# Antibody Fv substitutions against Protein ninG

The target, Protein ninG: MSRKPSRKNLIKKLDNTFSQWIRLRYNKNEIAECVTCGKKDHWKKLQAGHFVGRKHYSTRWDQINVQVQCMGCNVFRYGEQYKFGLFINRTYGDGTTDELFKKSREIVKYMDEEIKDMINYYSELVEELK

The starting Fv, with heavy (H:) and light (L:) chains each numbered sequentially: VH: EVQLVESGGGLVQPGGSLRLSCSASGFFLKFFDMHWVRQVPGKGLVWISFTDKDGKNIAYADSVRGRFIISRDNAKNTLYLEMNNLRGEDTAVYYCARGHSYLKDWGQGTLVTVSS VL: DIQLTQSPDSLAVSLGERATINCKSSQSLFNEHTNKNMLNWYQQRPGQPPRLLIHWATTRYSGVPDRFSGSGFGTDFTLTITSLQAEDVAIYYCQQGLETPLTFGQGTKLEIK

In silico complex, binder last:
């Protein structure tokens, strides 16, 4: 008899795997750079910051909405929302932050099997980058 | 259990068109990158085309660029290869495959024969 | 485009013996961003689609017996099959995953002597 991972555990695993990918995807020699202040550090010491908050599943694992940030910016300076928005629009085009807010209002419910597929996808990307 | 099933192969005249389908089961196509690879009977493997999970990054081998179109319908969990202006050299078994730098899941293949 | 040349084109090996297949790339397959060699190995049995054996030069794919191993760096890569079994009769292909177009070696046919 197999025991299925709980939905809560699947979401936690995807959060962790996706966060690793975010912190690794632009690294150079294991060093990544905070997008809001430019601090360079080992990717393991940096965080995955969300422009639109994590409670919105439509944007929770969005590759633009989530960027690498240091703890200072992400936690102690409350995500540096103004600088974060400037970075997103500068990097991905004017109006992108507006599109993220619009997307965040969509109600999205992923099936457990969809979450498993996302975990598989990002796990392979992380394995390649390590 | 991941499964890919190609269909739509057959006999077609030079200059003709054909559309291949690759039906996916055991996973949701919308989360994965996909490829087409072909093999002339008795010969080696030749990569044809790639699409990323979002359909934003698409690539083709020079031999098919401008004639073949890779696409997907994520709602139907199906990958497509539209083949136009077919030539004798396009005769091959066509495989779809899941992966990005390495191809971990393959279909059984569908034979396309281009002959007068 | 990156060209891959396999050697030998074919070989015959007795059951239980070792088979060695080489793959040489026209340029380095080492990815400086990932520290992986982007060279993969596939097995194709008669009448079947290819099956992934090894990725990133040395990493055995899930379900592949440990008698299959990969080695190499940069431009020179080797697939080794120890204790050869009858079901290992196949054509073996190397493939580079560094850049598009993805390319395959010409294949190596392995037979039982």
């Amino acid at each position: 008899m197999s025991r299925k991972p709980s939905r809560k555990n699947l979401i936690k695993k995807l959060d962790n795997t996706f966060s690793q990918w975010i912190r690794l995807r632009y690294n150079k020699n294991e060093i990544a750079e905070c997008v809001t202040c430019g601090k360079k550090d080992h990717w393991k010491k940096l965080q995955a910051g969300h422009f639109v908050g994590r409670k919105h599943y439509s944007t929770r694992w969005d590759q633009i909405n989530v960027q690498v940030q240091c703890m200072g910016c992400n936690v102690f300076r409350y995500g540096e929302q103004y600088k974060f928005g400037l970075f997103i629009n500068r990097t991905y085009g004017d109006g992108t932050t507006d599109e993220l807010f619009k997307k965040s209002r969509e109600i999205v419910k992923y099936m457990d099997e969809e979450i498993k597929d996302m975990i598989n996808y990002y796990s392979e990307l992380v394995e390649e980058l390590k | 259990e991941v499964q890919l099933v190609e269909s739509g192969g057959g006999l077609v005249q030079p200059g003709g068109s054909l559309r291949l389908s690759c039906s996916a089961s055991g996973f949701f196509l919308k989360f994965f990158d996909m490829h087409w690879v072909r093999q002339v009977p008795g010969k080696g493997l030749v990569w044809i085309s790639f699409t990323d999970k979002d359909g934003k990054n698409i690539a083709y081998a020079d031999s098919v660029r401008g004639r073949f179109i890779i696409s997907r319908d994520n709602a139907k969990n199906t990958l497509y290869l539209e083949m136009n202006n077919l030539r004798g050299e396009d005769t091959a078994v066509y495989y779809c495959a899941r992966g990005h730098s390495y191809l971990k899941d393959w279909g059984q293949g569908t034979l396309v024969t281009v002959s007068s | 485009d990156i060209q891959l040349t396999q050697s030998p084109d074919s070989l015959a090996v007795s059951l239980g013996e070792r088979a060695t297949i080489n793959c040489k790339s026209s340029q380095s397959l080492f990815n400086e961003h990932t520290n992986k060699n982007m060279l993969n190995w596939y097995q194709q049995r008669p009448g079947q689609p290819p099956r992934l054996l090894i990725h990133w030069a040395t990493t055995r794919y899930s379900g592949v017996p440990d008698r299959f191993s990969g080695s190499g760096f940069g431009t020179d890569f080797t697939l080794t099959i120890t204790s050869l079994q009858a079901e290992d009769v196949a054509i073996y292909y190397c493939q580079q995953g560094l850049e598009t177009p993805l390319t395959f070696g010409q294949g190596t046919k392995l037979e039982i002597k």

Every structure and outcome here is a computed prediction, with no laboratory measurement behind it.

## 1. H:K30N

H:K30N, in CDR-H1, is predicted to be strongly deleterious. In the parent, H:Lys30 forms a salt bridge with Glu114 on a target helix (target residues carry no prefix). With asparagine, the Fv has no reliable pose. A shorter, neutral side chain probably cannot replace the lysine against this acidic surface.

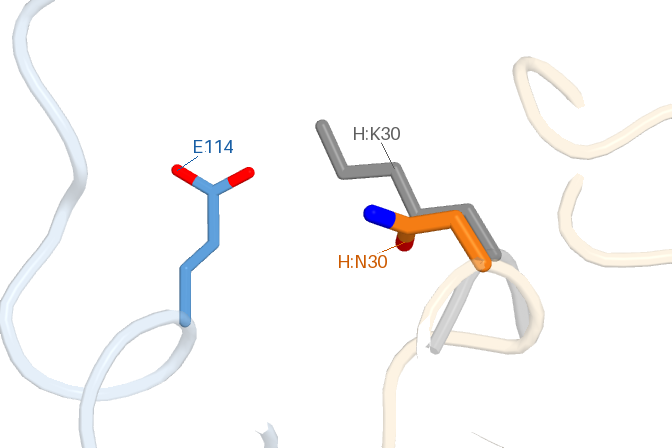
H:K30N near Glu114, laid onto the parent's pose, with the old side chain gray, the new one orange and target residues blue. Dashes in these pictures mark polar contacts in a single prediction; the discussion ignores those that don't recur across predictions.

## 2. H:S101T

The CDR-H3 substitution H:S101T is superior by the score, and the variant becomes the parent. Serine and threonine both only graze Glu128. Threonine keeps the hydroxyl and adds a methyl group, but the contacts do not explain the gain.

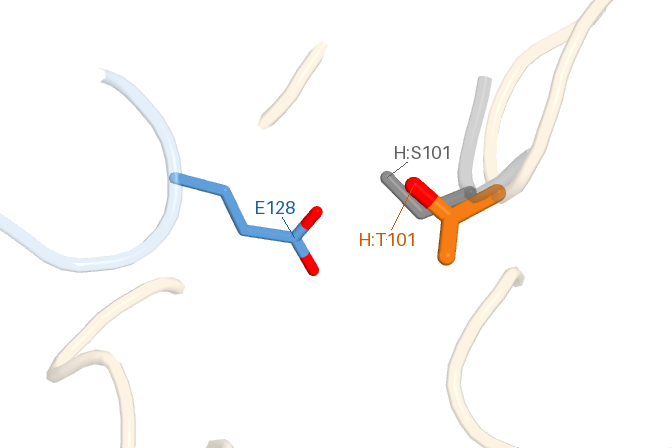
H:S101T beside Glu128.

## 3. L:N35K

With L:N35K in CDR-L1, predicted binding is improved, and the lysine is carried forward. L:Asn35 has no consistent target contact, whereas the lysine just reaches Asn29 in a target loop. Nearby, L:His33 gains a hydrogen bond to the Asn27 backbone, while L:Lys36 stops packing against Glu128. The benefit may come from CDR-L1 settling against that loop.

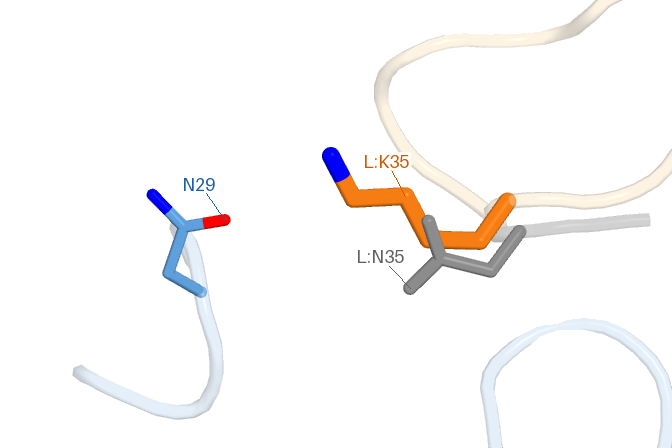
L:N35K beside Asn29.

## 4. L:T34S

Next door, L:T34S is predicted to be beneficial and joins the parent. Threonine packs against Glu128 and Leu129 at the end of the helix, and serine keeps only the Glu128 contact. However, L:Lys36 gains a hydrogen bond to the Glu128 backbone. Removing the branching methyl group plausibly lets the loop sit better on the helix end.

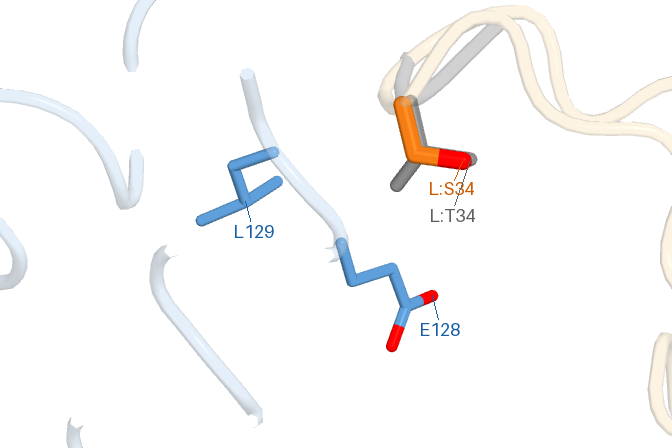
L:T34S with Glu128 and Leu129.

## 5. L:T59K

L:T59K leaves predicted binding essentially unchanged, so the parent stays. This CDR-L2 threonine makes no lasting contact, and the lysine reaches Glu127 to form a salt bridge. The charges match, but the pairing may only repay the cost of desolvating and ordering a flexible side chain.

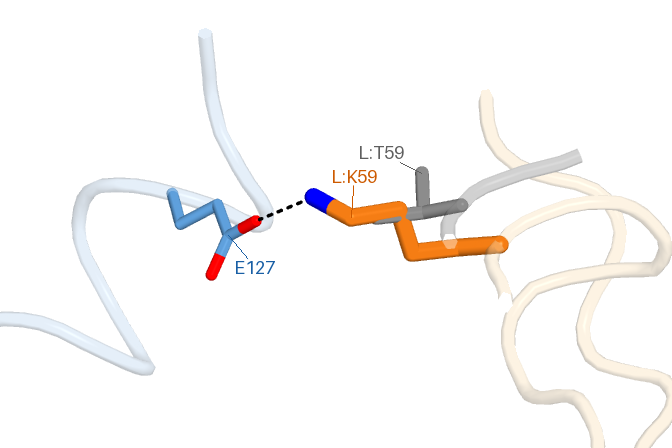
L:T59K with Glu127.

## 6. H:T101S

The reversion H:T101S is predicted to be neutral, and threonine is retained. Either residue merely brushes Glu128. The advantage seen in variant 2 therefore looks uncertain, or dependent on the earlier CDR-L1 sequence.

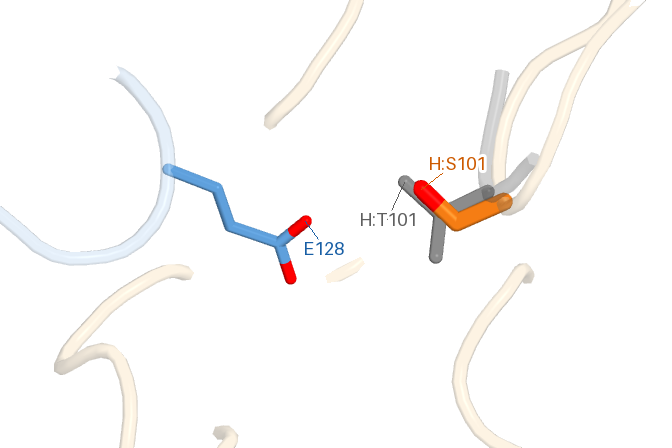
H:T101S beside Glu128.

## 7. H:F31V

H:F31V is far inferior by the score. The parent's CDR-H1 phenylalanine lies against Tyr110, Glu114, Asp117 and Met118, and the valine variant cannot be placed with confidence. Valine is also hydrophobic, but it is short and branched, and probably cannot cover the surface that a flat ring does.

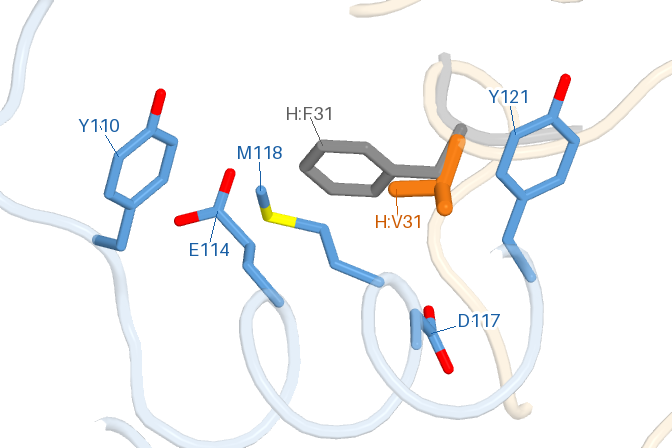
H:F31V among Tyr110, Glu114, Asp117, Met118 and Tyr121.

## 8. L:K36Q

Predicted binding is sharply reduced by L:K36Q. In the parent, L:Lys36 hydrogen-bonds to the backbone of Glu128 and Lys130, while glutamine yields no dependable pose. Exposed carbonyls at a helix's C-terminal end suit a positive ammonium group. Glutamine can donate hydrogen bonds too, so the missing charge and reach are the likely problem.

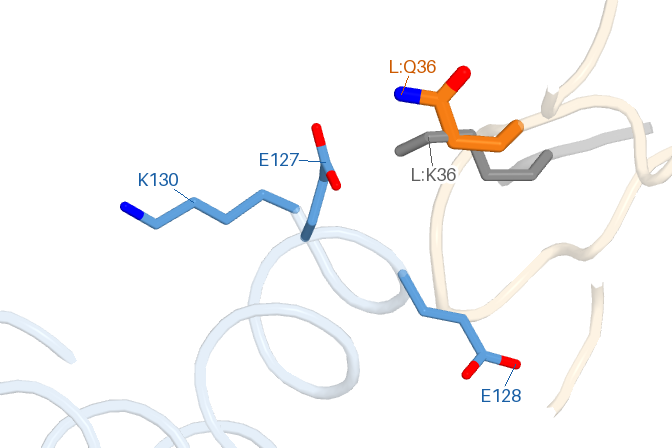
L:K36Q near Glu127, Glu128 and Lys130.

## 9. H:K30L

H:K30L is also predicted to be highly deleterious. Leucine cannot form the lysine's salt bridge with Glu114, and no convincing complex emerges. With both a polar and a hydrophobic replacement faring badly, the position appears to favor a long, positively charged side chain.

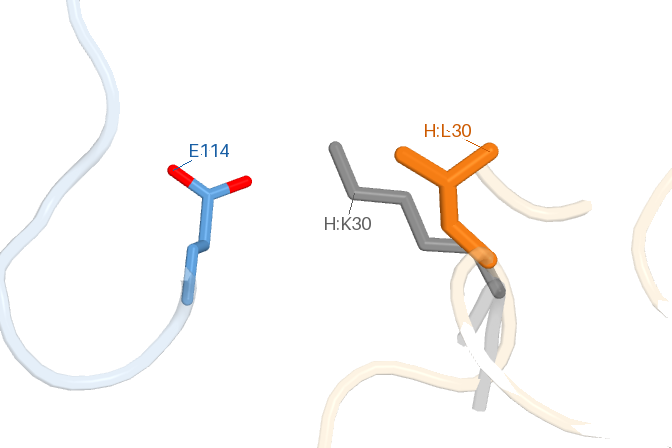
H:K30L near Glu114.

## 10. L:S34N

The L:S34N variant is markedly inferior by the score. Where serine simply packs on Glu128, asparagine packs on Glu128 and Leu129 and hydrogen-bonds to the Glu128 backbone. H:Thr101 also gains a hydrogen bond to Glu128. However, L:Lys36 loses its bond to the Glu128 backbone, and L:His33 comes away from Tyr26. Asparagine may be competing with the lysine and shifting the loop, at a cost its new contacts do not cover.

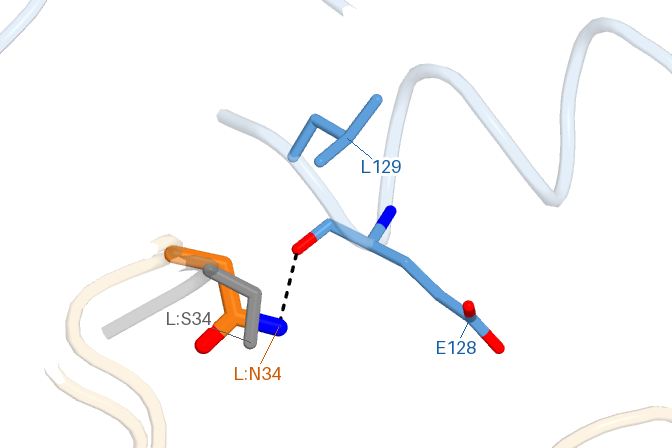
L:S34N with Glu128 and Leu129.

## 11. H:F28N

With H:F28N, predicted binding is greatly reduced. H:Phe28 of CDR-H1 packs against Met111, Glu113 and Glu114 where the helix begins, and makes a backbone hydrogen bond with Asp117. The asparagine variant has no well-defined pose. A small amide presumably cannot replace the ring's broad contact with methionine and the aliphatic parts of the glutamates.

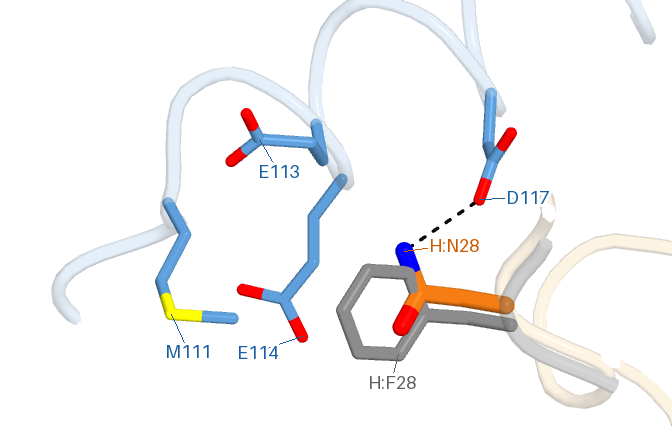
H:F28N among Met111, Glu113, Glu114 and Asp117.

## 12. H:D33E

H:D33E, in CDR-H1, is predicted to be neutral and is not kept. Aspartate hardly reaches Tyr121, whereas the longer glutamate packs against it and forms a hydrogen bond. H:His100 gains packing on Leu125, but H:Phe32 loses its contact with Asn120. These changes may roughly cancel.

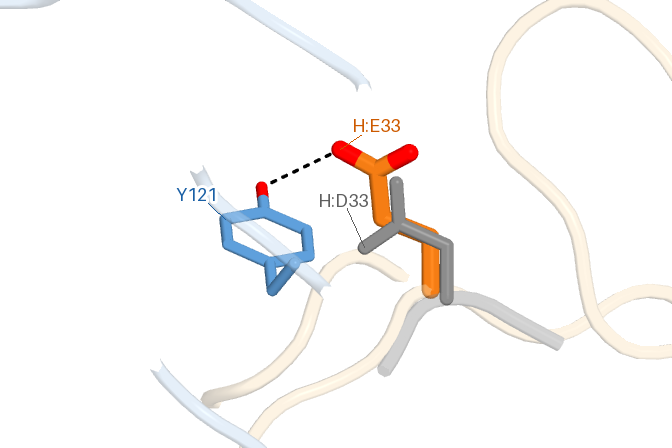
H:D33E with Tyr121.

## 13. L:S34K

L:S34K is neither superior nor inferior by the score, so serine stays. Lysine preserves the packing on Glu128 and adds a salt bridge to it, while H:Thr101 gains a hydrogen bond to the same residue. As in variant 5, an extra ion pair brings no predicted gain. Evidently the site can take a long side chain, perhaps because this flexible one leaves the L:Lys36 bonds intact.

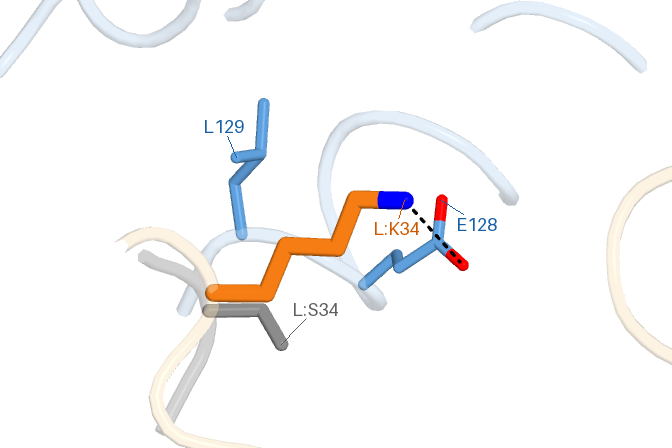
L:S34K with Glu128 and Leu129.

## 14. H:N57K

Predicted binding is improved by H:N57K in CDR-H2, and this variant becomes the parent. Neither residue has a persistent target contact, though H:His100 in CDR-H3 now packs on Leu125. That contact also appears in the neutral variant 12, so it is an incomplete explanation. Longer-range attraction to the acidic helix may contribute.

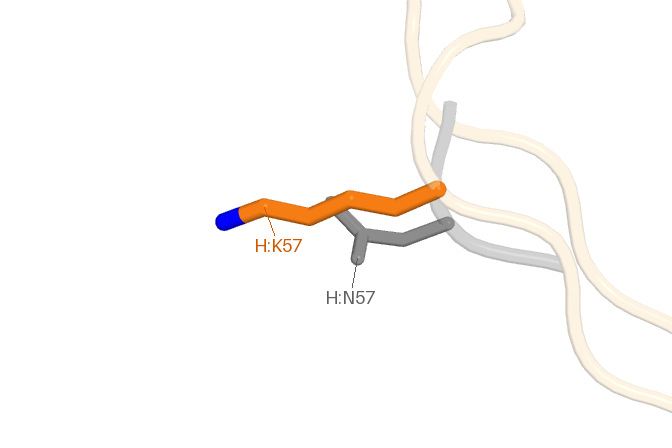
H:N57K, with no target residue close enough to be drawn.

## 15. L:S34I

L:S34I is predicted to be severely deleterious. Serine rests against Glu128, but with isoleucine the Fv finds no reliable placement. Size alone is an unlikely cause, since lysine is tolerated. Isoleucine shares threonine's β-branch and lacks its hydroxyl, so rigid, nonpolar bulk near the backbone may suit this helix end poorly.

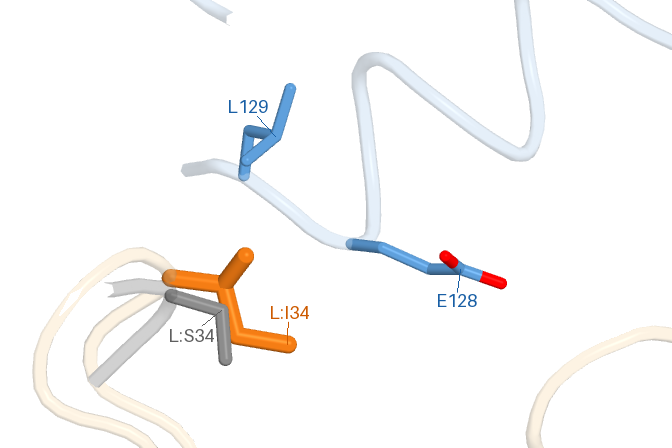
L:S34I near Glu128 and Leu129.

## 16. H:F31Y

With H:F31Y, predicted binding is about the same, and phenylalanine is retained. Tyrosine keeps the packing on Glu114, Asp117 and Met118, loses that on Tyr110, and hydrogen-bonds to Glu114. Meanwhile, H:Lys30 loses its salt bridge to that glutamate. The ring seems to be what matters here, and the hydroxyl may compensate by giving Glu114 another partner.

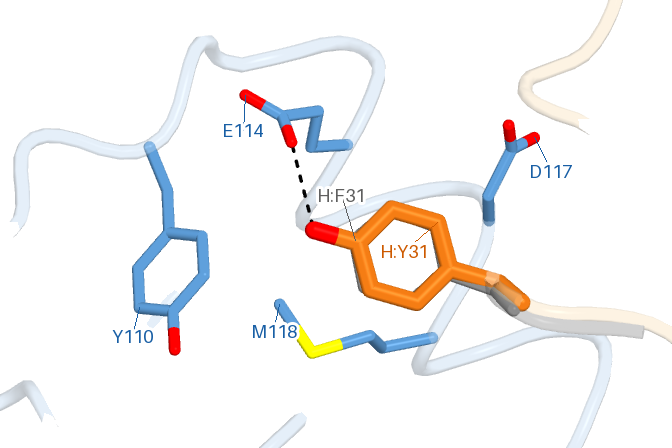
H:F31Y among Tyr110, Glu114, Asp117 and Met118.

## 17. H:F32P

The H:F32P variant is much inferior by the score. H:Phe32 packs on Asp117, Asn120 and Tyr121 in the middle of the helix, whereas proline only skims Tyr121. H:Phe31 also loses Tyr110, and the distant L:Lys36 loses its bond to the Glu127 backbone. Proline both removes the aromatic ring and constrains the backbone, and either could unseat CDR-H1.

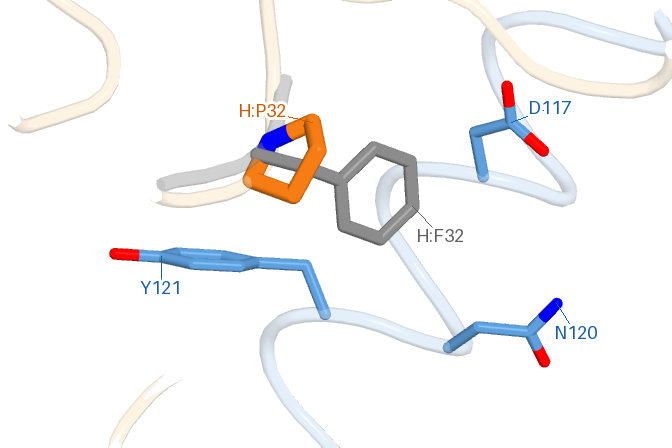
H:F32P near Asp117, Asn120 and Tyr121.

## The resulting design

The best design overall is variant 14, which carries H:S101T, L:N35K, L:T34S and H:N57K. It is far superior to the starting Fv by the score, and its interface is predicted with confidence.

Its sequence: VH: EVQLVESGGGLVQPGGSLRLSCSASGFFLKFFDMHWVRQVPGKGLVWISFTDKDGKKIAYADSVRGRFIISRDNAKNTLYLEMNNLRGEDTAVYYCARGHTYLKDWGQGTLVTVSS VL: DIQLTQSPDSLAVSLGERATINCKSSQSLFNEHSKKNMLNWYQQRPGQPPRLLIHWATTRYSGVPDRFSGSGFGTDFTLTITSLQAEDVAIYYCQQGLETPLTFGQGTKLEIK

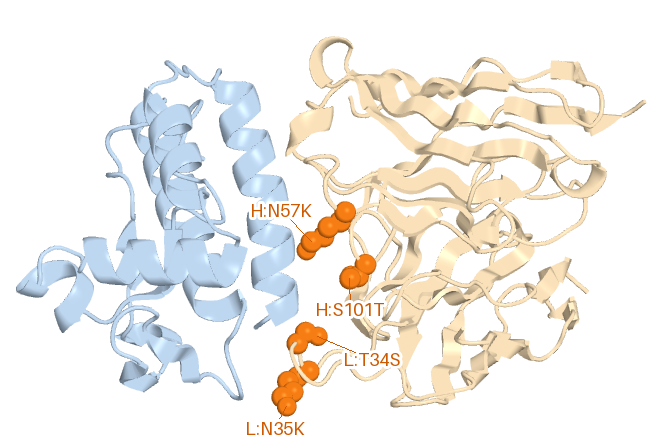
The whole final complex, with the target pale blue, the Fv pale orange and the side chains that differ from the start as orange spheres.

## What ninG asks of a binder

The predictions favor an Fv that lies along the acidic helix from Glu113 to Leu129 and holds both ends. CDR-H1 covers the start and middle with aromatic rings at H:28, H:31 and H:32. Phenylalanine suits all three, and tyrosine does about as well at H:31. Lysine is preferred at H:30, opposite Glu114.

Further along, H:Lys53 packs on Tyr121, H:Tyr102 and H:Lys104 engage Glu124, H:His100 meets Leu125, and L:Trp56 covers Glu127 and Glu128. These positions are not varied, so their side-chain preferences remain untested.

At the helix end, the predictions favor lysine at L:36, bonding to the backbone of Glu127, Glu128 and Lys130, with serine or lysine at L:34. L:His33 and L:Lys35 extend the interface to the target's Arg25–Asn29 segment, where L:Lys35 hydrogen-bonds to Asn29 in the final model. Lysine is also favored at H:57, without direct contact, while H:101 shows no firm preference between serine and threonine.

The predictions argue against replacing the CDR-H1 rings with small residues or proline, removing the charge at H:30 or L:36, and placing asparagine or β-branched residues at L:34. Extra salt bridges to Glu127 or Glu128 bring no predicted gain, and a new contact deserves caution when it displaces the bonds its neighbors already make.